A binder for the DUF2793 domain-containing protein from Sphingomonadaceae faced a problem of mixed chemistry. The site consisted mostly of strands and loops, with tryptophans, small nonpolar residues and prolines alongside glutamates. Covering the nonpolar groups could be rewarding, but any polar group buried in the process would need a partner to replace the water it lost. All structures and binding outcomes described here came from computational prediction, not from measurement.

Target sequence: MPPKNVTSPAGFVPETAISFGERDTPATPVSAQSPLPVAQWMTAAIAAPLAGSTAASAVSAAFIPDLGRPIWISLSGNWIGTVTVRRSVDGGATRLPLTVAGAPWGVFTANAQEAVGEESVAGARWYVDVALTSGSVDYRMEQ

Starting binder sequence: GDYLLYQLNQAIMTLMRWLPLLEQGKINSKKDFRKIKRYLRYNLRYFESYGDYVSPSDRRRYERYMKIFKRLYKAILKEIEKKEREQNQ

Computed backbone of the complex, before any changes:
Amino acid sequence: MPPKNVTSPAGFVPETAISFGERDTPATPVSAQSPLPVAQWMTAAIAAPLAGSTAASAVSAAFIPDLGRPIWISLSGNWIGTVTVRRSVDGGATRLPLTVAGAPWGVFTANAQEAVGEESVAGARWYVDVALTSGSVDYRMEQ
Amino acid sequence: GDYLLYQLNQAIMTLMRWLPLLEQGKINSKKDFRKIKRYLRYNLRYFESYGDYVSPSDRRRYERYMKIFKRLYKAILKEIEKKEREQNQ
Repeated sequence: MPPKNVTSPAGFVPETAISFGERDTPATPVSAQSPLPVAQWMTAAIAAPLAGSTAASAVSAAFIPDLGRPIWISLSGNWIGTVTVRRSVDGGATRLPLTVAGAPWGVFTANAQEAVGEESVAGARWYVDVALTSGSVDYRMEQ
Repeated sequence: GDYLLYQLNQAIMTLMRWLPLLEQGKINSKKDFRKIKRYLRYNLRYFESYGDYVSPSDRRRYERYMKIFKRLYKAILKEIEKKEREQNQ
């Protein structure tokens, strides 16, 4: 059945109560007849992934995302500390943490693989701000 | 445990995408409103039902994400109800 809840990534598929193509023809291709399935058939991202590793507190190089695509962070390694995703719309001069509905977002104290947002401002820069107490973290930001 | 937080993160991202589309009138059919309401009800029950199985180390993040999900949930329902009233005029 289609579009399962196509906004459900990575294997999460809600119950049939959310299916949009139950009278299905084959998987309803998305799209205009089923606006809730956001197109998961986007082309591959053009923005180069950001990847790095650090054993000390540091802020990553900039990641400049394609617009309108989910941005993912991956954290791995053996570390203690806090990783904060930060965003700048002034060329990196001011790097502010994220919020969702007024609450802090994009802050991690353990390994994770999570979507952290989407960008709508051309040229915005995203950063992985690593504050370590110990260990080393491998980070990746990509679309 | 960990997969529940992943699922909750994905639900939050979905609601973040839908809210501006609703506000802009780009999602405006009664059929779509019903689908969104079902999605909201199902996922709220799912996350609340399995919340007790979240590991202690993930508990604080789960609590925080649930608050965010519920805020978005309410905002989306409020917007849909507003649109439904306008369409019934």

The starting design, an 89-residue helical minibinder, had no reliably predicted position on the target. Each variant was compared with the baseline, the best design up to that point. Mutations always refer to the binder.

## Variant 1: Q10M and K35Q

Q10M in helix 1, together with K35Q in helix 2, was strongly favored by the calculation. The binder now adopted a defined pose, with Met10 against target Trp72 and Gln35 grazing target Pro14. A flexible, nonpolar methionine suits an indole ring and plausibly supplied an anchor, although the two mutations were not separated. Both entered the baseline.

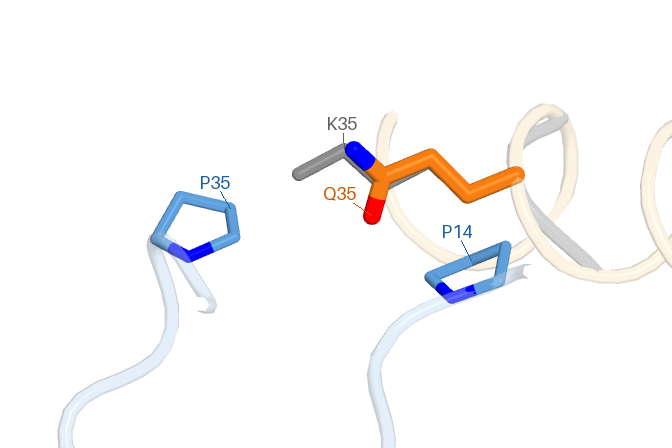
K35Q near target Pro14 and Pro35, with the earlier binder superimposed on the new pose (old side chain gray, new orange, target residues blue). In every panel, a dashed line is a polar contact in that particular model; some don't hold up in repeat predictions, and the text doesn't count them.

## Variant 2: Y65F

The calculation favored Y65F, in helix 3, by a wide margin. Tyr65 had packed against target Trp105 and Glu114 and hydrogen-bonded to the glutamate. Phe65 kept both packing partners without that bond, and the pose shifted. The hydroxyl may have cost more to desolvate than it repaid, or held the ring in a poorer position. Phe65 was carried forward.

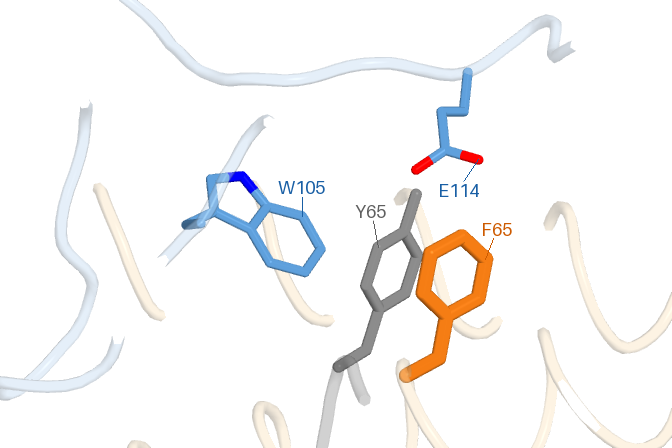
Y65F beside target Trp105 and Glu114.

## Variant 3: L19H

L19H, in helix 1, was neither favored nor disfavored. The pose moved, but neither leucine nor histidine touched the target consistently, which probably explained the tolerance for a more polar side chain. Leu19 stayed.

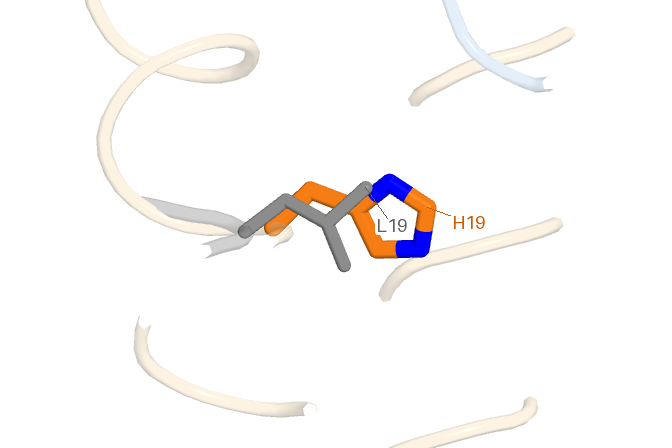
L19H, with no target residue near enough to be shown.

## Variant 4: Y46W

With Y46W in helix 2, the prediction was essentially unchanged. Tyrosine had no stable target partner, and the larger indole found none despite a shift in pose. The baseline kept Tyr46.

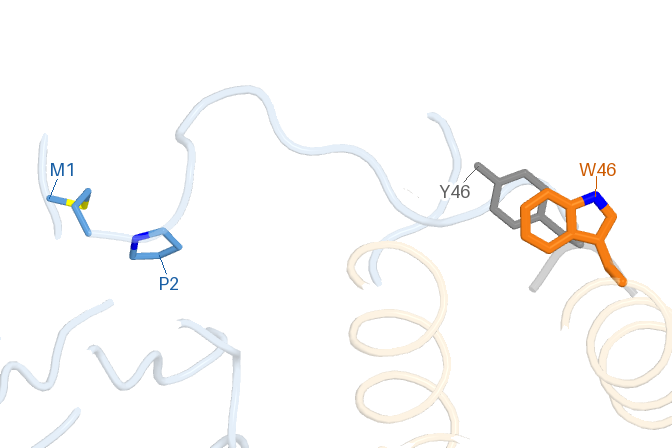
Y46W with target Met1 and Pro2.

## Variant 5: Q35W and I68F

Pairing Q35W in helix 2 with I68F in helix 3 left the design level with the baseline. Gln35 had by then only brushed target Glu22, whereas Trp35 packed against target Pro14 in an altered pose. Phe68 retained the isoleucine's contacts with target Val100 and Trp105 and reached Ala103 and Pro104 as well. Broader contact brought no net predicted benefit, and neither mutation was kept.

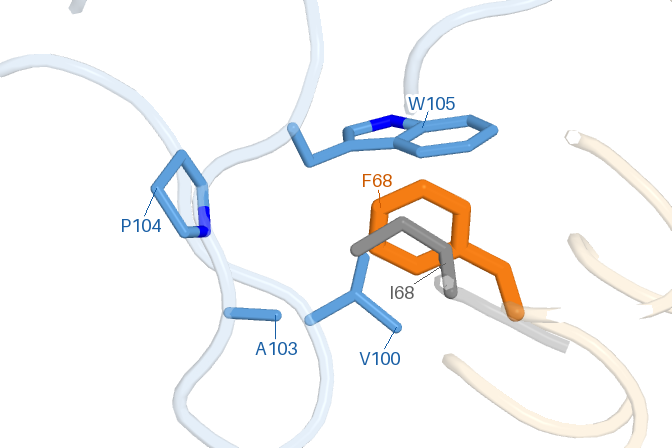
I68F among target Val100, Ala103, Pro104 and Trp105.

## Variant 6: D32I and L72R

D32I in helix 2 and L72R in helix 3 were together heavily disfavored, and no reliable pose remained. Asp32 had only skimmed target Ile18, but Leu72 had packed against target Val100. Placing a charged guanidinium at that nonpolar contact seemed the likelier cause, though D32I could not be excluded. Both were discarded.

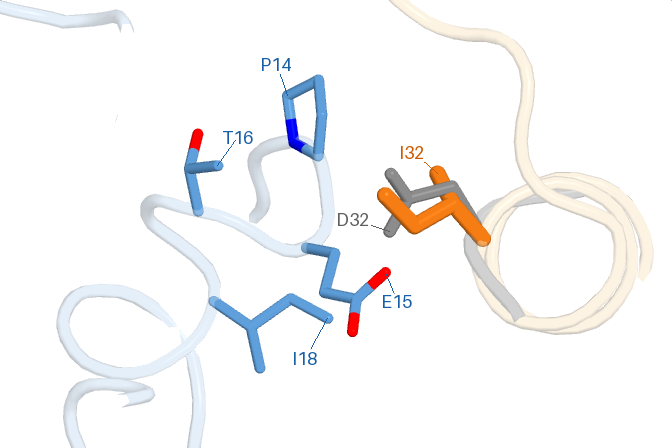
D32I near target Pro14, Glu15, Thr16 and Ile18, with the variant superimposed on the earlier pose.

## Variant 7: A11S and I27V

The calculation was indifferent to A11S in helix 1 combined with I27V in the following loop. The pose shifted, but neither position had a lasting target contact before or after, so adding a hydroxyl and trimming a carbon presumably mattered little. The baseline stood.

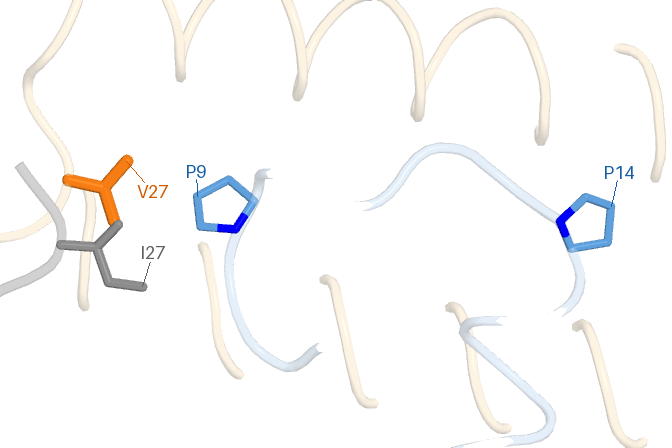
I27V with target Pro9 and Pro14.

## Variant 8: F65N

F65N, in helix 3, was sharply disfavored. Phe65 had lain against target Trp105 and Glu114, and with asparagine the binder no longer docked convincingly. A small polar amide could hardly replace the ring's broad surface. Together with Y65F, this suggested that the position was best served by nonpolar bulk. Phe65 was retained.

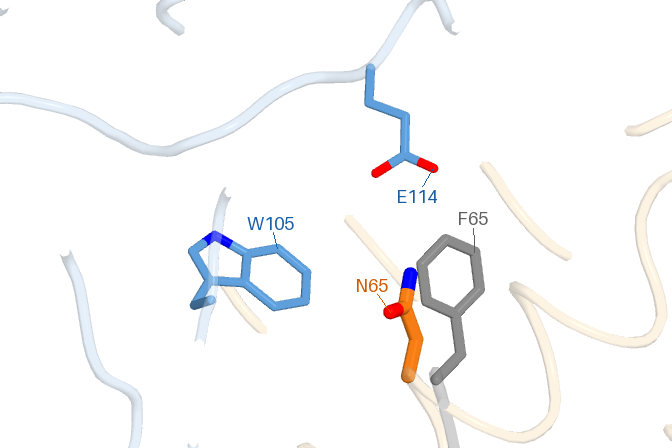
F65N beside target Trp105 and Glu114.

## Variant 9: N43M and I68F

When N43M in helix 2 accompanied I68F in helix 3, the calculation strongly disfavored the result. Position 43 made no persistent target contact in either form. Phe68 added target Ala103 to its existing partners, Val100 and Trp105, and the displaced binder brought its Ile27 onto target Phe20. The contacts did not explain the loss. The tolerance of I68F in variant 5 cast suspicion on N43M or on the combination, and neither mutation was adopted.

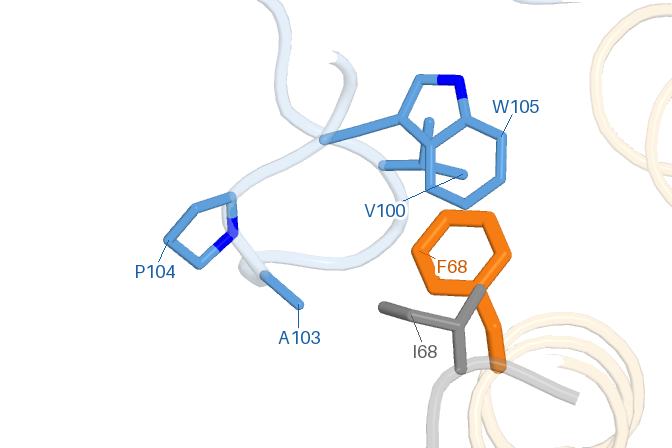
I68F surrounded by target Val100, Ala103, Pro104 and Trp105.

## Variant 10: M13I and D32N

M13I in helix 1 with D32N in helix 2 was favored by the calculation. Met13 had covered target Ala115, Val116 and Gly117, and Ile13 extended this contact to Glu118. Asp32 had lightly touched target Ile18, whereas Asn32 packed against target Pro35. The adjusted pose also brought binder Leu19 onto target Ala101. A more rigid, branched side chain may have fitted the strand better, and a neutral amide may have been easier to place against proline, but their contributions were not isolated. The pair joined the baseline.

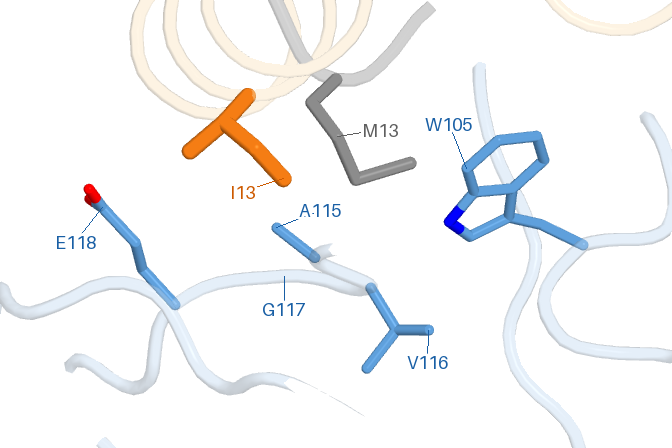
M13I with target Trp105, Ala115, Val116, Gly117 and Glu118.

## Variant 11: R17I and Y39K

The combination of R17I in helix 1 and Y39K in helix 2 was disfavored. Arg17 had formed a salt bridge with target Glu118, against which isoleucine could only pack. Tyr39 had rested on target Thr16, while Lys39 met target Phe20, as did binder Thr14 and Trp18 in the shifted pose. These gains apparently failed to offset the lost charge pair, the lost ring, or both. The baseline was unchanged.

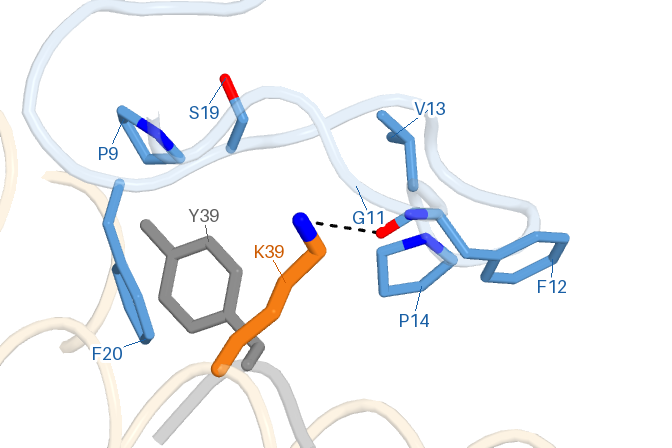
Y39K near target Phe12, Pro14, Ser19 and Phe20.

## Variant 12: D2S and R38K

D2S in helix 1 and R38K in helix 2 drew no clear preference from the calculation. Position 2 stayed clear of the target. Lys38 kept the arginine's charge and, with the pose shifted, gained only a glancing contact with target Asp24. Both positions appeared peripheral, and neither mutation was retained.

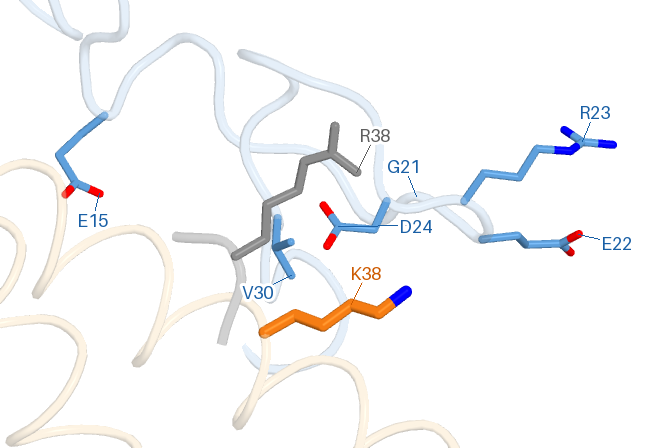
R38K near target Glu22, Arg23 and Asp24.

## Variant 13: R45K

R45K, in helix 2, fared about as well as the baseline. Although the pose changed, neither residue engaged the target steadily, and the positive charge was conserved. Arg45 remained.

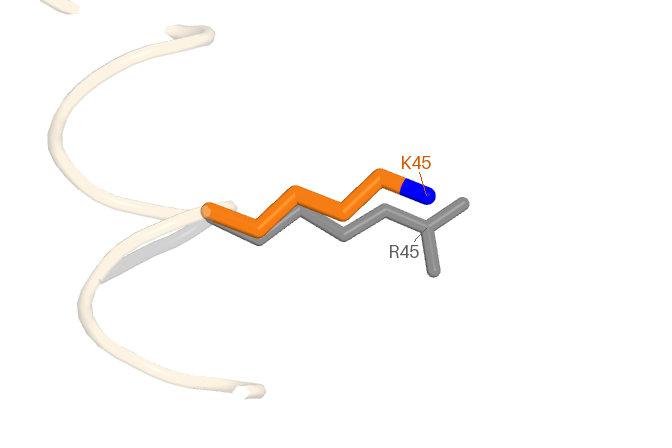
R45K, with the earlier binder superimposed on the new pose and no target residue within drawing range.

## Variant 14: I12F and R38Y

The calculation disfavored I12F in helix 1 paired with R38Y in helix 2. Ile12 had packed against target Trp105, and Phe12 also reached target Val100, while position 38 still lacked a partner. As the binder moved, its Met16, Tyr39 and Arg64 gained contacts with target Gly117, Phe12 and Trp105, respectively. However, binder Ile13 lost target Val116, and binder Leu19 lost target Ala101. The larger ring may have levered helix 1 out of place, though R38Y could have contributed. Both were set aside.

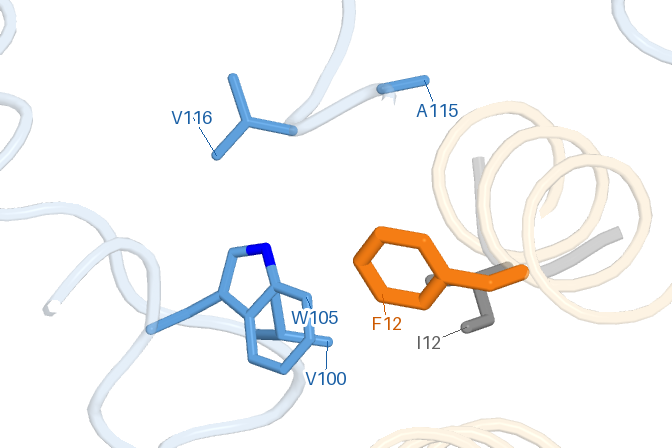
I12F among target Val100, Trp105, Ala115 and Val116.

## Variant 15: Q35Y

Q35Y, in helix 2, made no appreciable difference. Gln35 had no regular target contact in this baseline, and tyrosine reached target Pro26 in a shifted pose. As in variant 5, setting a ring against proline here yielded no predicted advantage. Gln35 was kept.

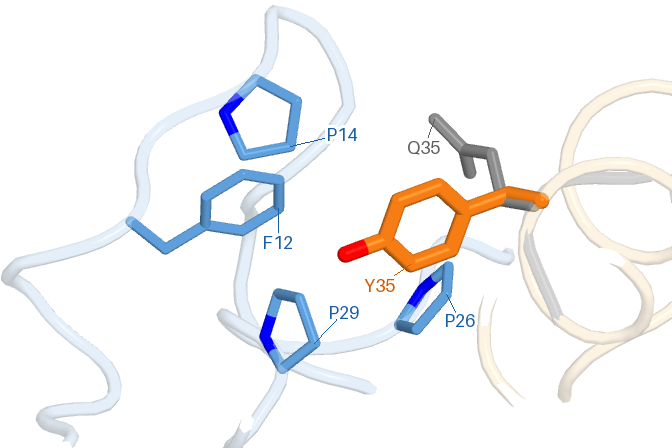
Q35Y near target Phe12, Pro14, Pro26 and Pro29, with the earlier binder superimposed on the new pose.

## Variant 16: Y6M and A75E

Y6M in helix 1 plus A75E in helix 3 was disfavored by the calculation. Met6 still packed against target Trp72, and Glu75, like the alanine, only grazed target Ala101. The pose moved so that binder Met10 gained target Pro70, while binder Leu19 and Arg71 lost their packing against Ala101. Either the missing ring beside the tryptophan or the new carboxylate near a nonpolar loop could have been responsible. Neither mutation was carried forward.

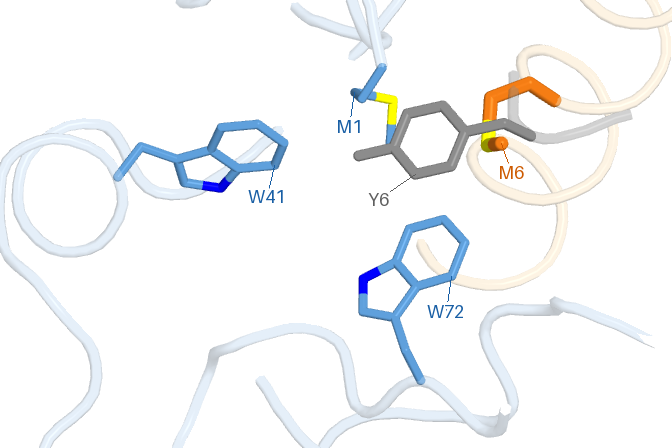
Y6M with target Met1, Trp41 and Trp72.

## Variant 17: Y39L and L72N

Introducing Y39L in helix 2 and L72N in helix 3 was severely disfavored. Tyr39 had contacted target Thr16 and Leu72 target Val100, but the variant had no dependable pose. A polar residue at binder position 72 had again accompanied the loss of docking, suggesting a need for hydrophobic packing there. Yet Tyr39 had also been replaced in disfavored variant 11, so the cause remained ambiguous. The baseline was retained.

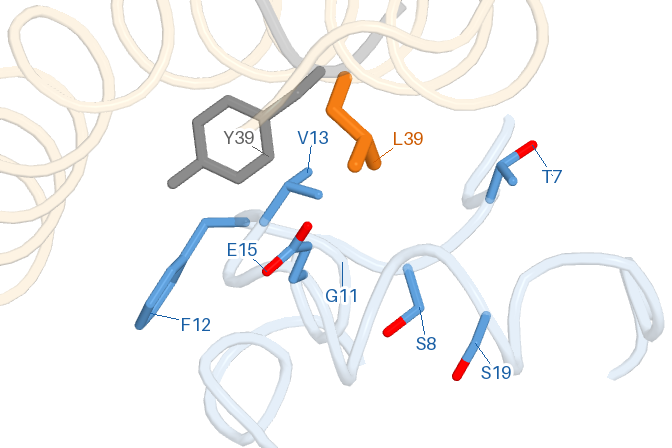
Y39L near target Phe12, Val13, Glu15 and Ser19.

## Variant 18: N9D and R71L

N9D in helix 1, combined with R71L in helix 3, was disfavored by a large margin. Asp9 preserved the asparagine's packing and backbone hydrogen bond with target Ala115. Arg71 had packed against target Ala101 and Ala103 and hydrogen-bonded to the Ala101 backbone, whereas leucine could not form that bond and scarcely reached either residue. Binder Leu19 also left Ala101 as the pose shifted. A weaker hold on this loop was a plausible cause, as was the new negative charge near target Glu114. Both mutations were rejected.

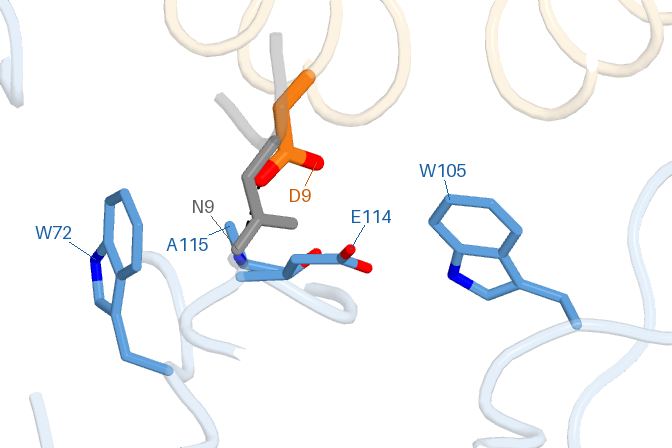
N9D with target Trp72, Trp105, Glu114 and Ala115.

## Variant 19: M16L and R17H

The adjacent helix 1 mutations M16L and R17H were strongly disfavored. Leu16 maintained the methionine's contact with target Val100, but the shorter, largely neutral His17 only brushed target Glu118, losing the salt bridge. The pose moved, and binder Leu19 parted from target Ala101. As in variant 11, removal of Arg17 coincided with a poorer prediction, although leucine's branching might also have fitted badly. Neither was kept.

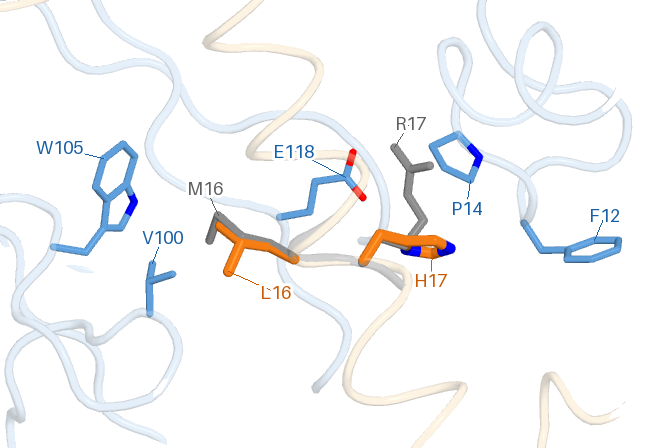
M16L and R17H with target Phe12, Pro14, Val100, Trp105 and Glu118, the earlier binder superimposed on the new pose.

## What the predictions favored

The best design was variant 10, carrying Q10M, M13I, D32N, K35Q and Y65F. The calculation favored it greatly over the start and modelled its interface with confidence.

Final binder sequence: GDYLLYQLNMAIITLMRWLPLLEQGKINSKKNFRQIKRYLRYNLRYFESYGDYVSPSDRRRYERFMKIFKRLYKAILKEIEKKEREQNQ

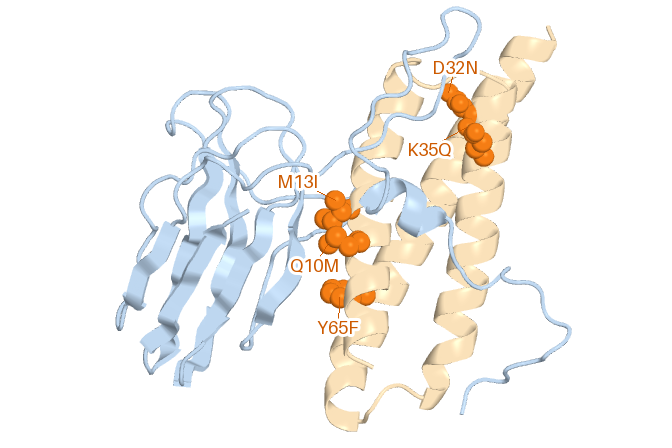
The final complex, with the target pale blue, the binder pale orange and side chains differing from the start as orange spheres.

The predictions favored a nonpolar center built from helices 1 and 3. The clearest preference, established by single mutations, was for phenylalanine at binder position 65 against target Trp105 and Glu114. Binder Ile12 and Ile68 also met Trp105, while Met16, Ile68 and Leu72 covered target Val100. Binder Tyr6 and Met10 lay against target Trp72, and Ile13 spanned target Ala115 to Glu118. Further out, binder Trp18, Leu21, Ile27, Asn32 and Ile36 contacted the target loop from Pro35 to Pro37, and Tyr39 met target Thr16.

Around this center, the favored design supplied matched polar partners. Binder Arg17 paired with target Glu118, and Arg61 and Arg64 with target Glu114, while binder Asn9 and Arg71 hydrogen-bonded to the backbone at target Ala115 and Ala101, respectively.

The predictions argued against a polar residue at binder position 65 and, less certainly because the mutations came in pairs, against polarity at 72, extra bulk at 12, or the loss of Tyr6, Arg17, Tyr39 or Arg71. Larger rings at 35 and 46 offered no predicted gain. The calculation appeared to favor close-fitting nonpolar side chains bordered by arginines able to reach the target's glutamates and backbone.